Client: My target is a gammaproteobacterial MarR family transcriptional regulator for hemolysin: MNANHQVLGSLIAQVSRQWRQTLDKKLQPFGLTQATWLPLWYMARASEPLRQKDLAKLLAVDGSALVRILDTLEKQQLITRQEGQDRRVKTLHLTDQGQAISEQVNRVGNEVRQQVLGPIDDKDLDTTLAVLQGLLVSLGALEQEPKS

My starting antibody Fv is: VH: QVQLVQSGAEVKKPGSSVKVSCKASGGAFSAHPHGWVRQAPGQGLEWVGSVALLYDLTNYARKFQGRVTITADKSSNIAYMELTSLRFEDTAVYYCARNNEPVPVYKIFLGAGRLEVWGQGTTVTVSS VL: QSALTQPPSASGSPGQSVTISCTGTYNDLGFLLGLSWYQQHAGKVPKLMIFEVNKRPSGVPDRFSGSKSGNTASLTVSGLQAEDEADYYCSSFDISRRLGVFGGGTKLTVL

Predicted structure:
């Protein structure tokens, strides 16, 4: 393994932290952090109100973590939760204020992406996306290794 | 469990167009990319294209570039594939397919490899 | 440009193991994203048997297993049964088109 490749895991972590910090700072005037702006982004893009379980899967969080996020958003009057046709199914709805804030989230996200990624050729970005998703497959395979 | 129900069989003349629909029931429609796969008689599976409405992404196989348009209607939960300038070799069964669960942005390429739910197929016959 | 090569046929007797290969082009990054295998009985829709190299969807028996070495993926069917007779397609990802690609298929015959 090339010595420069030994630091790849740490570099991925640092990029993730700085990207999150950049977005949080730009979205702080709207009262948002990554924990709250990403759920709003998904809800705004969905063609129908998302089920709570579907949003948990999109965010890769467990149900208890999602409930805390949704409590925060509801307290900020950005969402409401309604029972669906099945009494155990809750759907998530943006309020008018939630919709307006979600549009700010989208604008800020696009600005950051354009500034950071814009200088990079599409081919290199596509390769990077493929490599990172491939790493997720490899890490997932390690989780499935038998323990005996 | 989500179901994908496709429009009925079509008989078309060369040079015409066909538009196949794929209606999804249940779940978050826009969070599930829809893939289109065809199979000519006695032949293998072949990708036509895909749409990921949540992310504004549409992709077409090189073979169909310029002749295929894949869209989705948020309000009705229907995905569409339209193929124009039909040729005899476009005779095939056209499938729509998707993941069982929502596909997060960080798995958008991986989602193409996990087509768990398939429509019943739409037979398109191109004959004069 | 990614191309996936499968043998056109494979066979085995009941109870045996059969391995179907799927070979991509050298340096194909699509194999980093994982490999999928689909089973198709005559006149039926395809069914996902393996995704992400070696993961089975719920309801797929554990006698179906997947592996990868370099640019070659393998589907192994152990304890072969009559109902395993079908066409099998591997699939990977074509990064340049941002779309999947299928192998040509392998007809598995149970003798």
């Amino acid at each position: 393994m090339n010595a420069n490749h030994q630091v790849l895991g740490s570099l991925i972590a640092q990029v993730s932290r700085q990207w999150r910090q950049t977005l949080d700072k730009k979205l702080q005037p709207f009262g948002l952090t990554q924990a709250t702006w990403l759920p709003l982004w998904y809800m705004a893009r969905a063609s129908e109100p998302l089920r709570q379980k579907d949003l948990a899967k999109l965010l890769a969080v467990d149900g208890s973590a999602l409930v805390r996020i949704l409590d925060t958003l509801e307290k900020q009057q950005l969402i409401t939760r309604q029972e669906g046709q099945d009494r155990r199914v809750k759907t998530l709805h943006l309020t008018d204020q939630g919709q307006a804030i979600s549009e700010q989230v989208n604008r800020v996200g696009n600005e950051v992406r354009q500034q950071v990624l814009g200088p990079i050729d599409d081919k290199d970005l596509d390769t990077t996306l493929a490599v990172l998703q491939g790493l997720l497959v490899s890490l997932g395979a390690l989780e499935q290794e038998p323990k005996s | 469990q989500v179901q994908l129900v496709q429009s009925g069989a079509e008989v078309k003349k060369p040079g015409s167009s066909v538009k196949v629909s794929c209606k999804a029931s249940g779940g978050a429609f826009s969070a599930h990319p829809h893939g289109w796969v065809r199979q000519a008689p006695g032949q293998g599976l072949e990708w036509v294209g895909s749409v990921a409405l949540l992310y504004d992404l549409t992709n077409y196989a090189r073979k169909f570039q310029g002749r295929v348009t894949i869209t989705a209607d948020k309000s009705s939960n229907i995905a569409y594939m339209e193929l124009t300038s039909l040729r005899f070799e476009d005779t095939a069964v056209y499938y729509c397919a998707r993941n069982n669960e929502p596909v997060p942005v960080y798995k958008i390429f991986l989602g193409a490899g996990r087509l768990e739910v398939w429509g019943q197929g739409t037979t398109v016959t191109v004959s004069s | 440009q990614s191309a996936l090569t499968q043998p056109p046929s494979a066979s085995g007797s009941p109870g045996q193991s059969v391995t179907i290969s799927c070979t991509g082009t050298y340096n194909d990054l699509g194999f980093l994203l994982g490999l999928s295998w689909y089973q198709q009985h005559a006149g039926k829709v395809p069914k996902l048997m393996i995704f992400e190299v070696n993961k089975r969807p719920s309801g797929v028996p554990d006698r179906f297993s997947g592996s990868k070495s370099g640019n070659t993926a393998s589907l192994t069917v152990s304890g072969l049964q009559a109902e395993d007779e079908a066409d099998y397609y591997c699939s990977s990802f074509d990064i340049s088109r941002r779309l999947g690609v299928f192998g040509g298929g392998t007809k598995l015959t149970v003798l």

How does it sit?

Consultant: Heavy CDR-H1 and CDR-H2 meet the target's W41 to E48, CDR-H3 reaches from around L58 to the helix bearing Q133, and the light chain lies along that helix. Numbering is sequential in each chain; binder residues are marked heavy or light, and the rest are the target's. All structures and outcomes here are computed predictions, not measurements.

Client: Heavy Y106 packs on A60 and L136, and light R98 salt-bridges D126. Does heavy Y106→N + light R98→L make a better binder?

Consultant: No, it is predicted to be no different. The pose shifts and the asparagine only grazes L136. The leucine packs on A130 and Q133, perhaps offsetting the lost salt bridge.

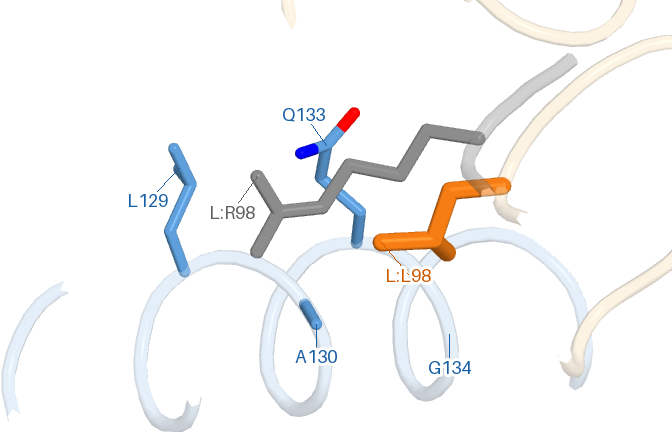
Light R98→L near A130 and Q133, with the old binder overlaid on the new pose (old side chain gray, new orange, target blue). Here and below, any dashes link polar atoms that lie close in one sampled model; the text counts only contacts that most of the models share.

Client: Heavy F29's backbone hydrogen-bonds to E48, and heavy Y55 packs on W41 and Y42. Does heavy F29→I + heavy Y55→N damage the interface?

Consultant: Yes, predicted binding suffers, and no reliable pose emerges. Losing a ring from that aromatic pair may be responsible, though neither substitution is isolated.

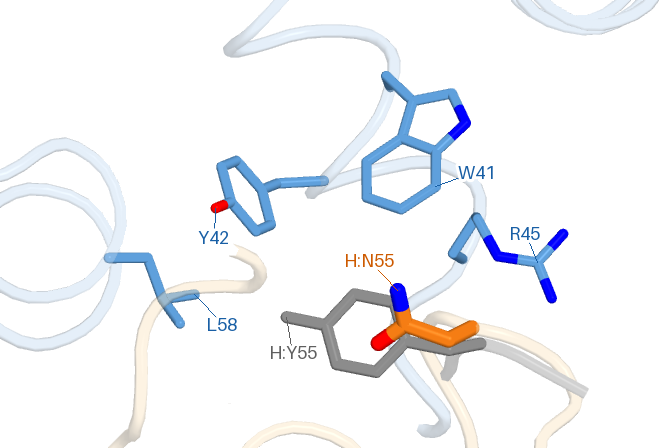
Heavy Y55→N with W41, Y42 and R45.

Client: Heavy A31 and heavy P104 rest on L58, and heavy L54 on Y42 and R45. Would heavy A31→G + heavy L54→I + heavy P104→L leave binding unaffected?

Consultant: No, predicted binding drops sharply, with no dependable pose. Removing a methyl and a rigid proline may loosen the loops around L58.

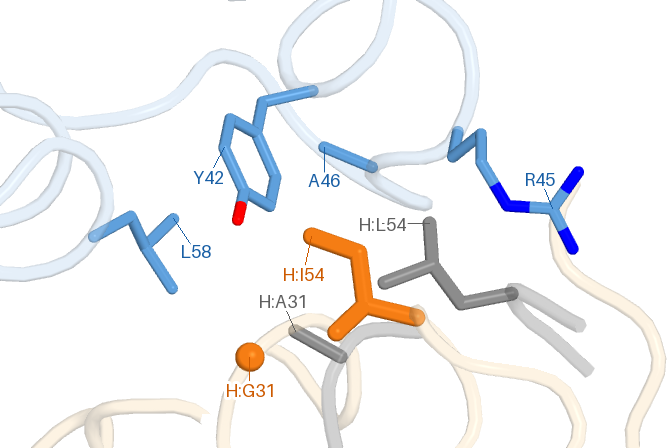
Heavy L54→I + heavy A31→G with Y42, R45 and L58.

Client: Heavy Y55 lies against W41 and Y42, and heavy L110 against Q133 and V137. Is heavy Y55→F + heavy L110→E deleterious?

Consultant: No, it is predicted to be neutral. The pose shifts and the glutamate finds no stable contact. Phenylalanine keeps both aromatic partners, suggesting the ring matters more than the hydroxyl.

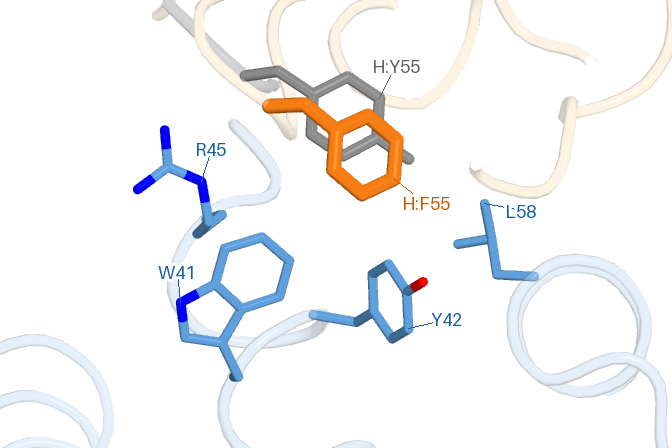
Heavy Y55→F with W41 and Y42.

Client: Heavy Y106 contacts A60 and L136, while light K55 has no steady partner. Does heavy Y106→G + light K55→R make the binder stick better?

Consultant: No, predicted binding stays roughly where it was. The glycine backbone hydrogen-bonds to Q133 and the arginine reaches Q144. This tyrosine seems dispensable.

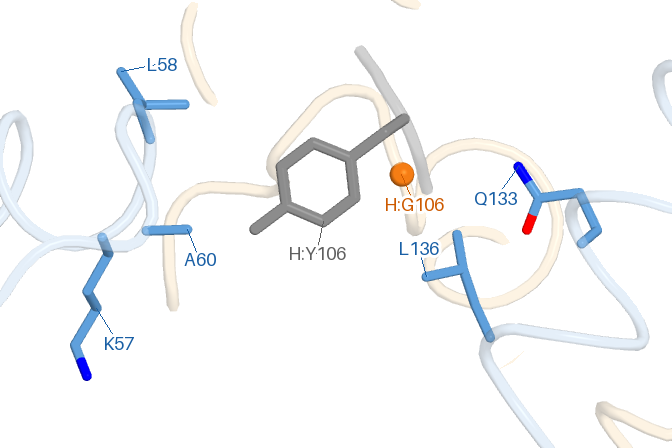
Heavy Y106→G with A60, Q133 and L136.

Client: Heavy V103 grazes L58, and light L32 grazes V131, G134 and V137. What's the outcome of heavy V103→T + light L32→M?

Consultant: No meaningful shift is predicted. Threonine still brushes L58 and methionine has no lasting contact, so both positions look peripheral.

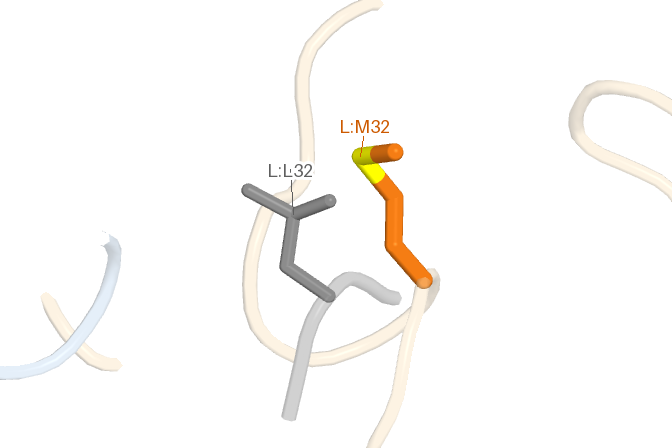
Light L32→M, with the old binder overlaid on the new pose and no target residue near enough to draw.

Client: Again heavy Y55 is on W41 and Y42, with heavy V103 skimming L58. Does heavy Y55→Q + heavy V103→W make a better binder?

Consultant: No, a worse one, by prediction. The pose moves and both new residues merely brush L58. Glutamine gives up the aromatic packing, the likelier cost.

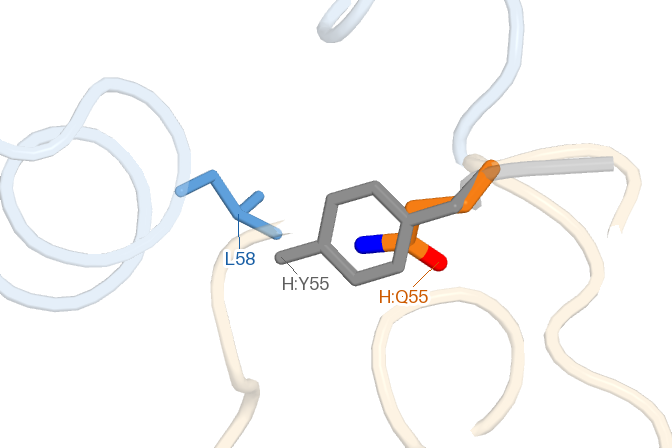
Heavy Y55→Q near L58, with the old binder overlaid on the new pose.

Client: Heavy S30 hydrogen-bonds to the S47 backbone, and heavy Y55 has its aromatic partners. Does heavy S30→L + heavy Y55→M damage the interface?

Consultant: Yes, binding is expected to suffer, and the pose is uncertain. Leucine lacks the serine's hydroxyl and methionine lacks a flat ring; either could matter.

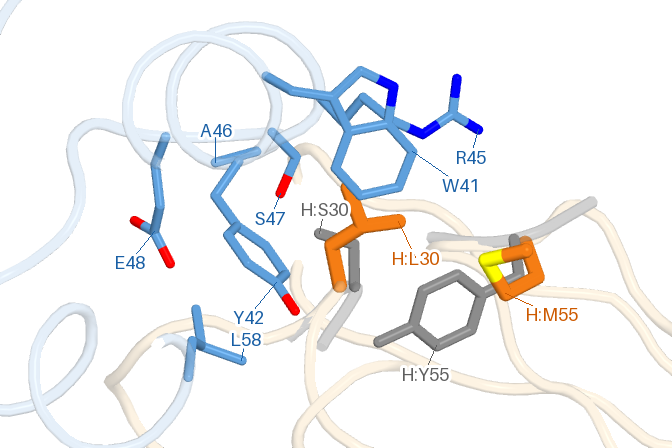
Heavy S30→L + heavy Y55→M with W41, Y42 and S47.

Client: Heavy F109 covers L129, A130 and Q133, heavy P104 meets L58, and heavy Y55 meets W41 and Y42. Would heavy Y55→V + heavy P104→S + heavy F109→P leave binding unaffected?

Consultant: No, predicted binding falls steeply, leaving no trustworthy pose. Three packing sites change together, and moving a proline may distort CDR-H3.

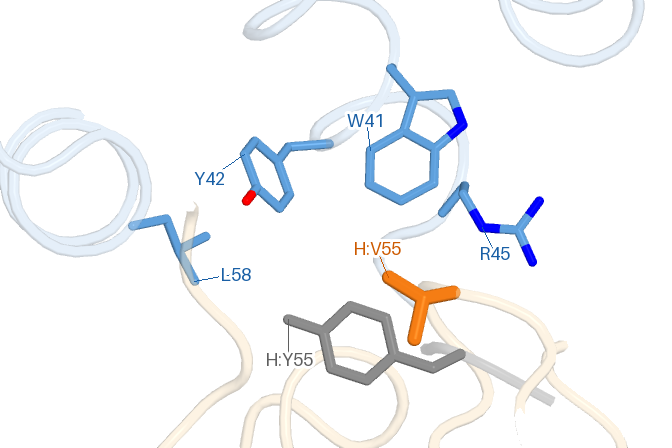
Heavy Y55→V with W41 and Y42.

Client: Heavy V105's backbone hydrogen-bonds to Y42, and heavy F109 spans L129, A130 and Q133. Is heavy V105→I + heavy F109→L deleterious?

Consultant: No, it is predicted to be advantageous, and this mutant becomes the template. Isoleucine only grazes Y42, while leucine keeps the packing and backbone bond to Q133. Heavy L54 gains A46 and L58, so the benefit may be indirect.

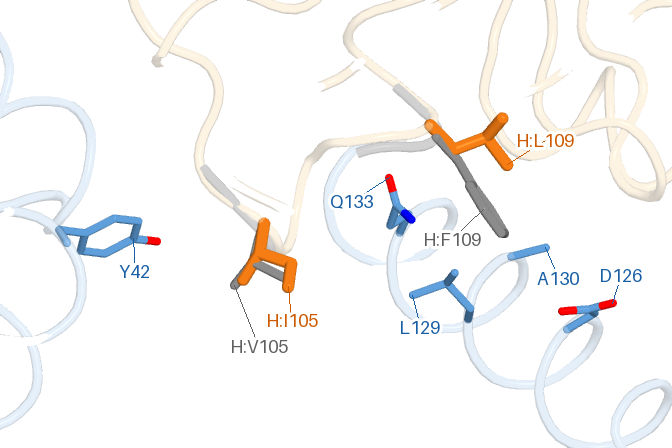
Heavy F109→L + heavy V105→I with Y42, A130 and Q133.

Client: Here heavy A28 skims E48, L50, R51 and D54, and heavy Y106 packs on L136. Does heavy A28→P + heavy Y106→S make it stick better?

Consultant: Yes, predicted binding improves, giving a new template. Proline brushes E48 and serine keeps L136. The pose shifts: heavy Y55 hydrogen-bonds to Y42 and heavy L57 reaches L129, though two backbone bonds to Q133 go. A stiffer CDR-H1 or slimmer CDR-H3 may allow this reseating.

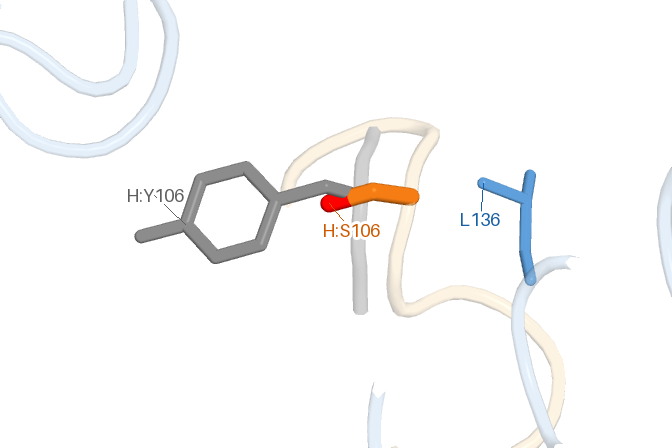
Heavy Y106→S near L136, with the old binder overlaid on the new pose.

Client: Heavy P102 packs on D54 and K57, and light K55 now brushes Q144. What's the outcome of heavy P102→W + light K55→T?

Consultant: No real change is predicted, so the template stays. Tryptophan touches A46, L50 and L58 and hydrogen-bonds to D54, while threonine makes no steady contact. Losses at heavy S30 and heavy K74 may cancel the gain.

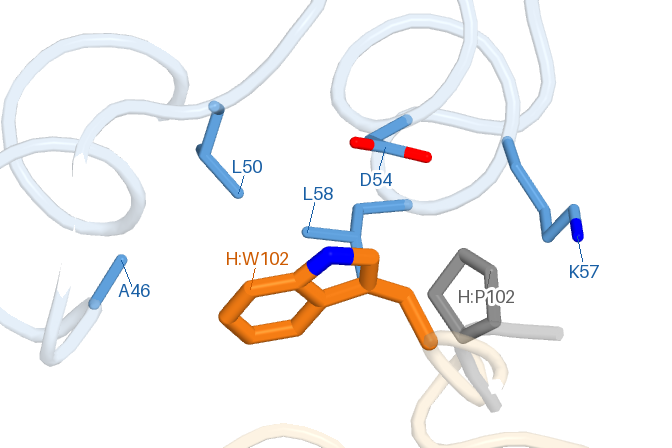
Heavy P102→W with L50, D54 and L58.

Client: Heavy A31 touches L58, heavy L54 touches Y42, R45 and L58, and light G30 grazes V137. Does heavy A31→I + heavy L54→I + light G30→R make a better binder?

Consultant: Yes, it is predicted to, and it becomes the template. Heavy I31 spreads over L50, D54 and L58, heavy I54 retains Y42 and R45, and light R30 hydrogen-bonds to S138 and the G134 backbone. The two longer side chains plausibly fill unused space. Heavy L54→I also appeared in a much poorer mutant, so its companions may have been the trouble there.

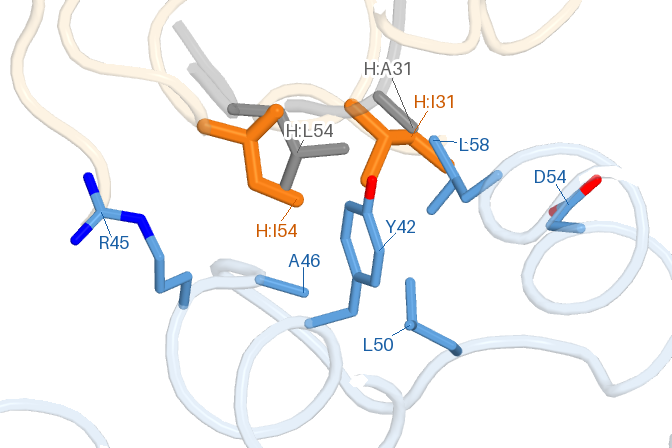
Heavy L54→I + heavy A31→I with Y42, R45, L50 and L58.

Client: Heavy K107 has no stable contact, and heavy I108 brushes Q133. Does heavy K107→E + heavy I108→L damage the interface?

Consultant: Yes, predicted binding suffers, so neither is kept. Neither new residue holds the target, and light R30 loses S138. The contacts don't really explain the drop.

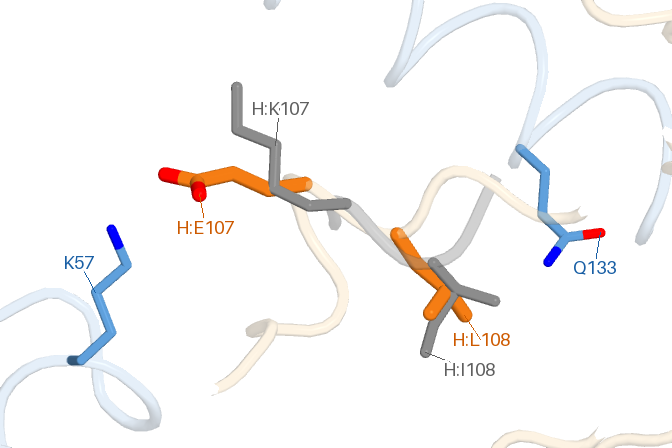
Heavy K107→E + heavy I108→L with K57 and Q133.

Client: Neither light G34 nor light L99 steadily touches the target. Would light G34→L + light L99→E leave binding unaffected?

Consultant: No, predicted binding rises, and both are kept. Light L34 packs on V137, a suitably hydrophobic partner, as light F93 leaves it. Light E99 makes no firm contact, light R98 regains its D126 salt bridge, and light R30 loses S138. Credit cannot be divided.

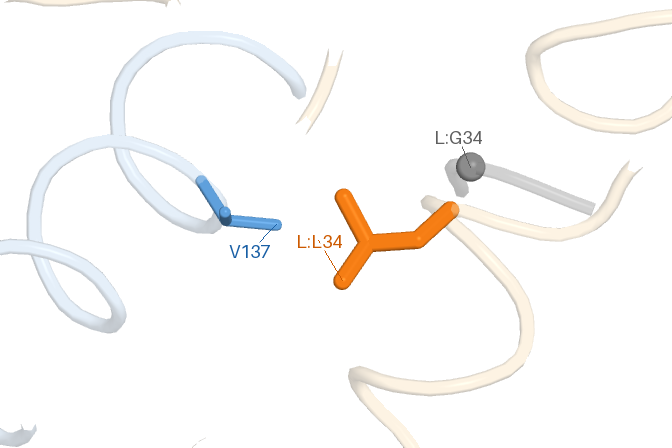
Light G34→L with V137.

Client: Which design is best overall?

Consultant: That last mutant, predicted to bind far better than the start, with a confident interface: VH: QVQLVQSGAEVKKPGSSVKVSCKASGGPFSIHPHGWVRQAPGQGLEWVGSVALIYDLTNYARKFQGRVTITADKSSNIAYMELTSLRFEDTAVYYCARNNEPVPISKILLGAGRLEVWGQGTTVTVSS VL: QSALTQPPSASGSPGQSVTISCTGTYNDLRFLLLLSWYQQHAGKVPKLMIFEVNKRPSGVPDRFSGSKSGNTASLTVSGLQAEDEADYYCSSFDISRREGVFGGGTKLTVL

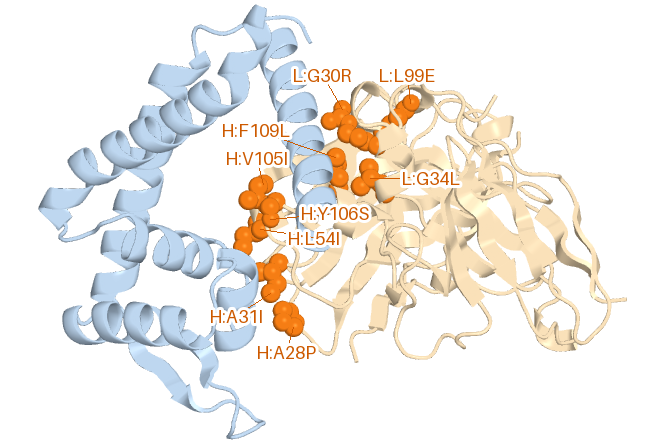
The final complex, target pale blue and binder pale orange, with substituted side chains as orange spheres.

Client: What does this target want?

Consultant: The predictions favor an aromatic ring at heavy 55 against W41 and Y42, and aliphatic packing from heavy I31 and heavy I54, with heavy P104 on L58. Along the Q133 helix they favor leucines at heavy 109, light 33 and light 34 around V137, while a small serine suffices at heavy 106.

Polar anchors complete the modelled interface: heavy S30 to S47, heavy D56 to R45, heavy E101 to K57, light R30 to G134 and light R98 to D126, though that last seems replaceable.

The predictions argue against a nonaromatic heavy 55, replacing heavy P104, and heavy K107→E + heavy I108→L. Every substitution came with others, so these preferences remain inferences.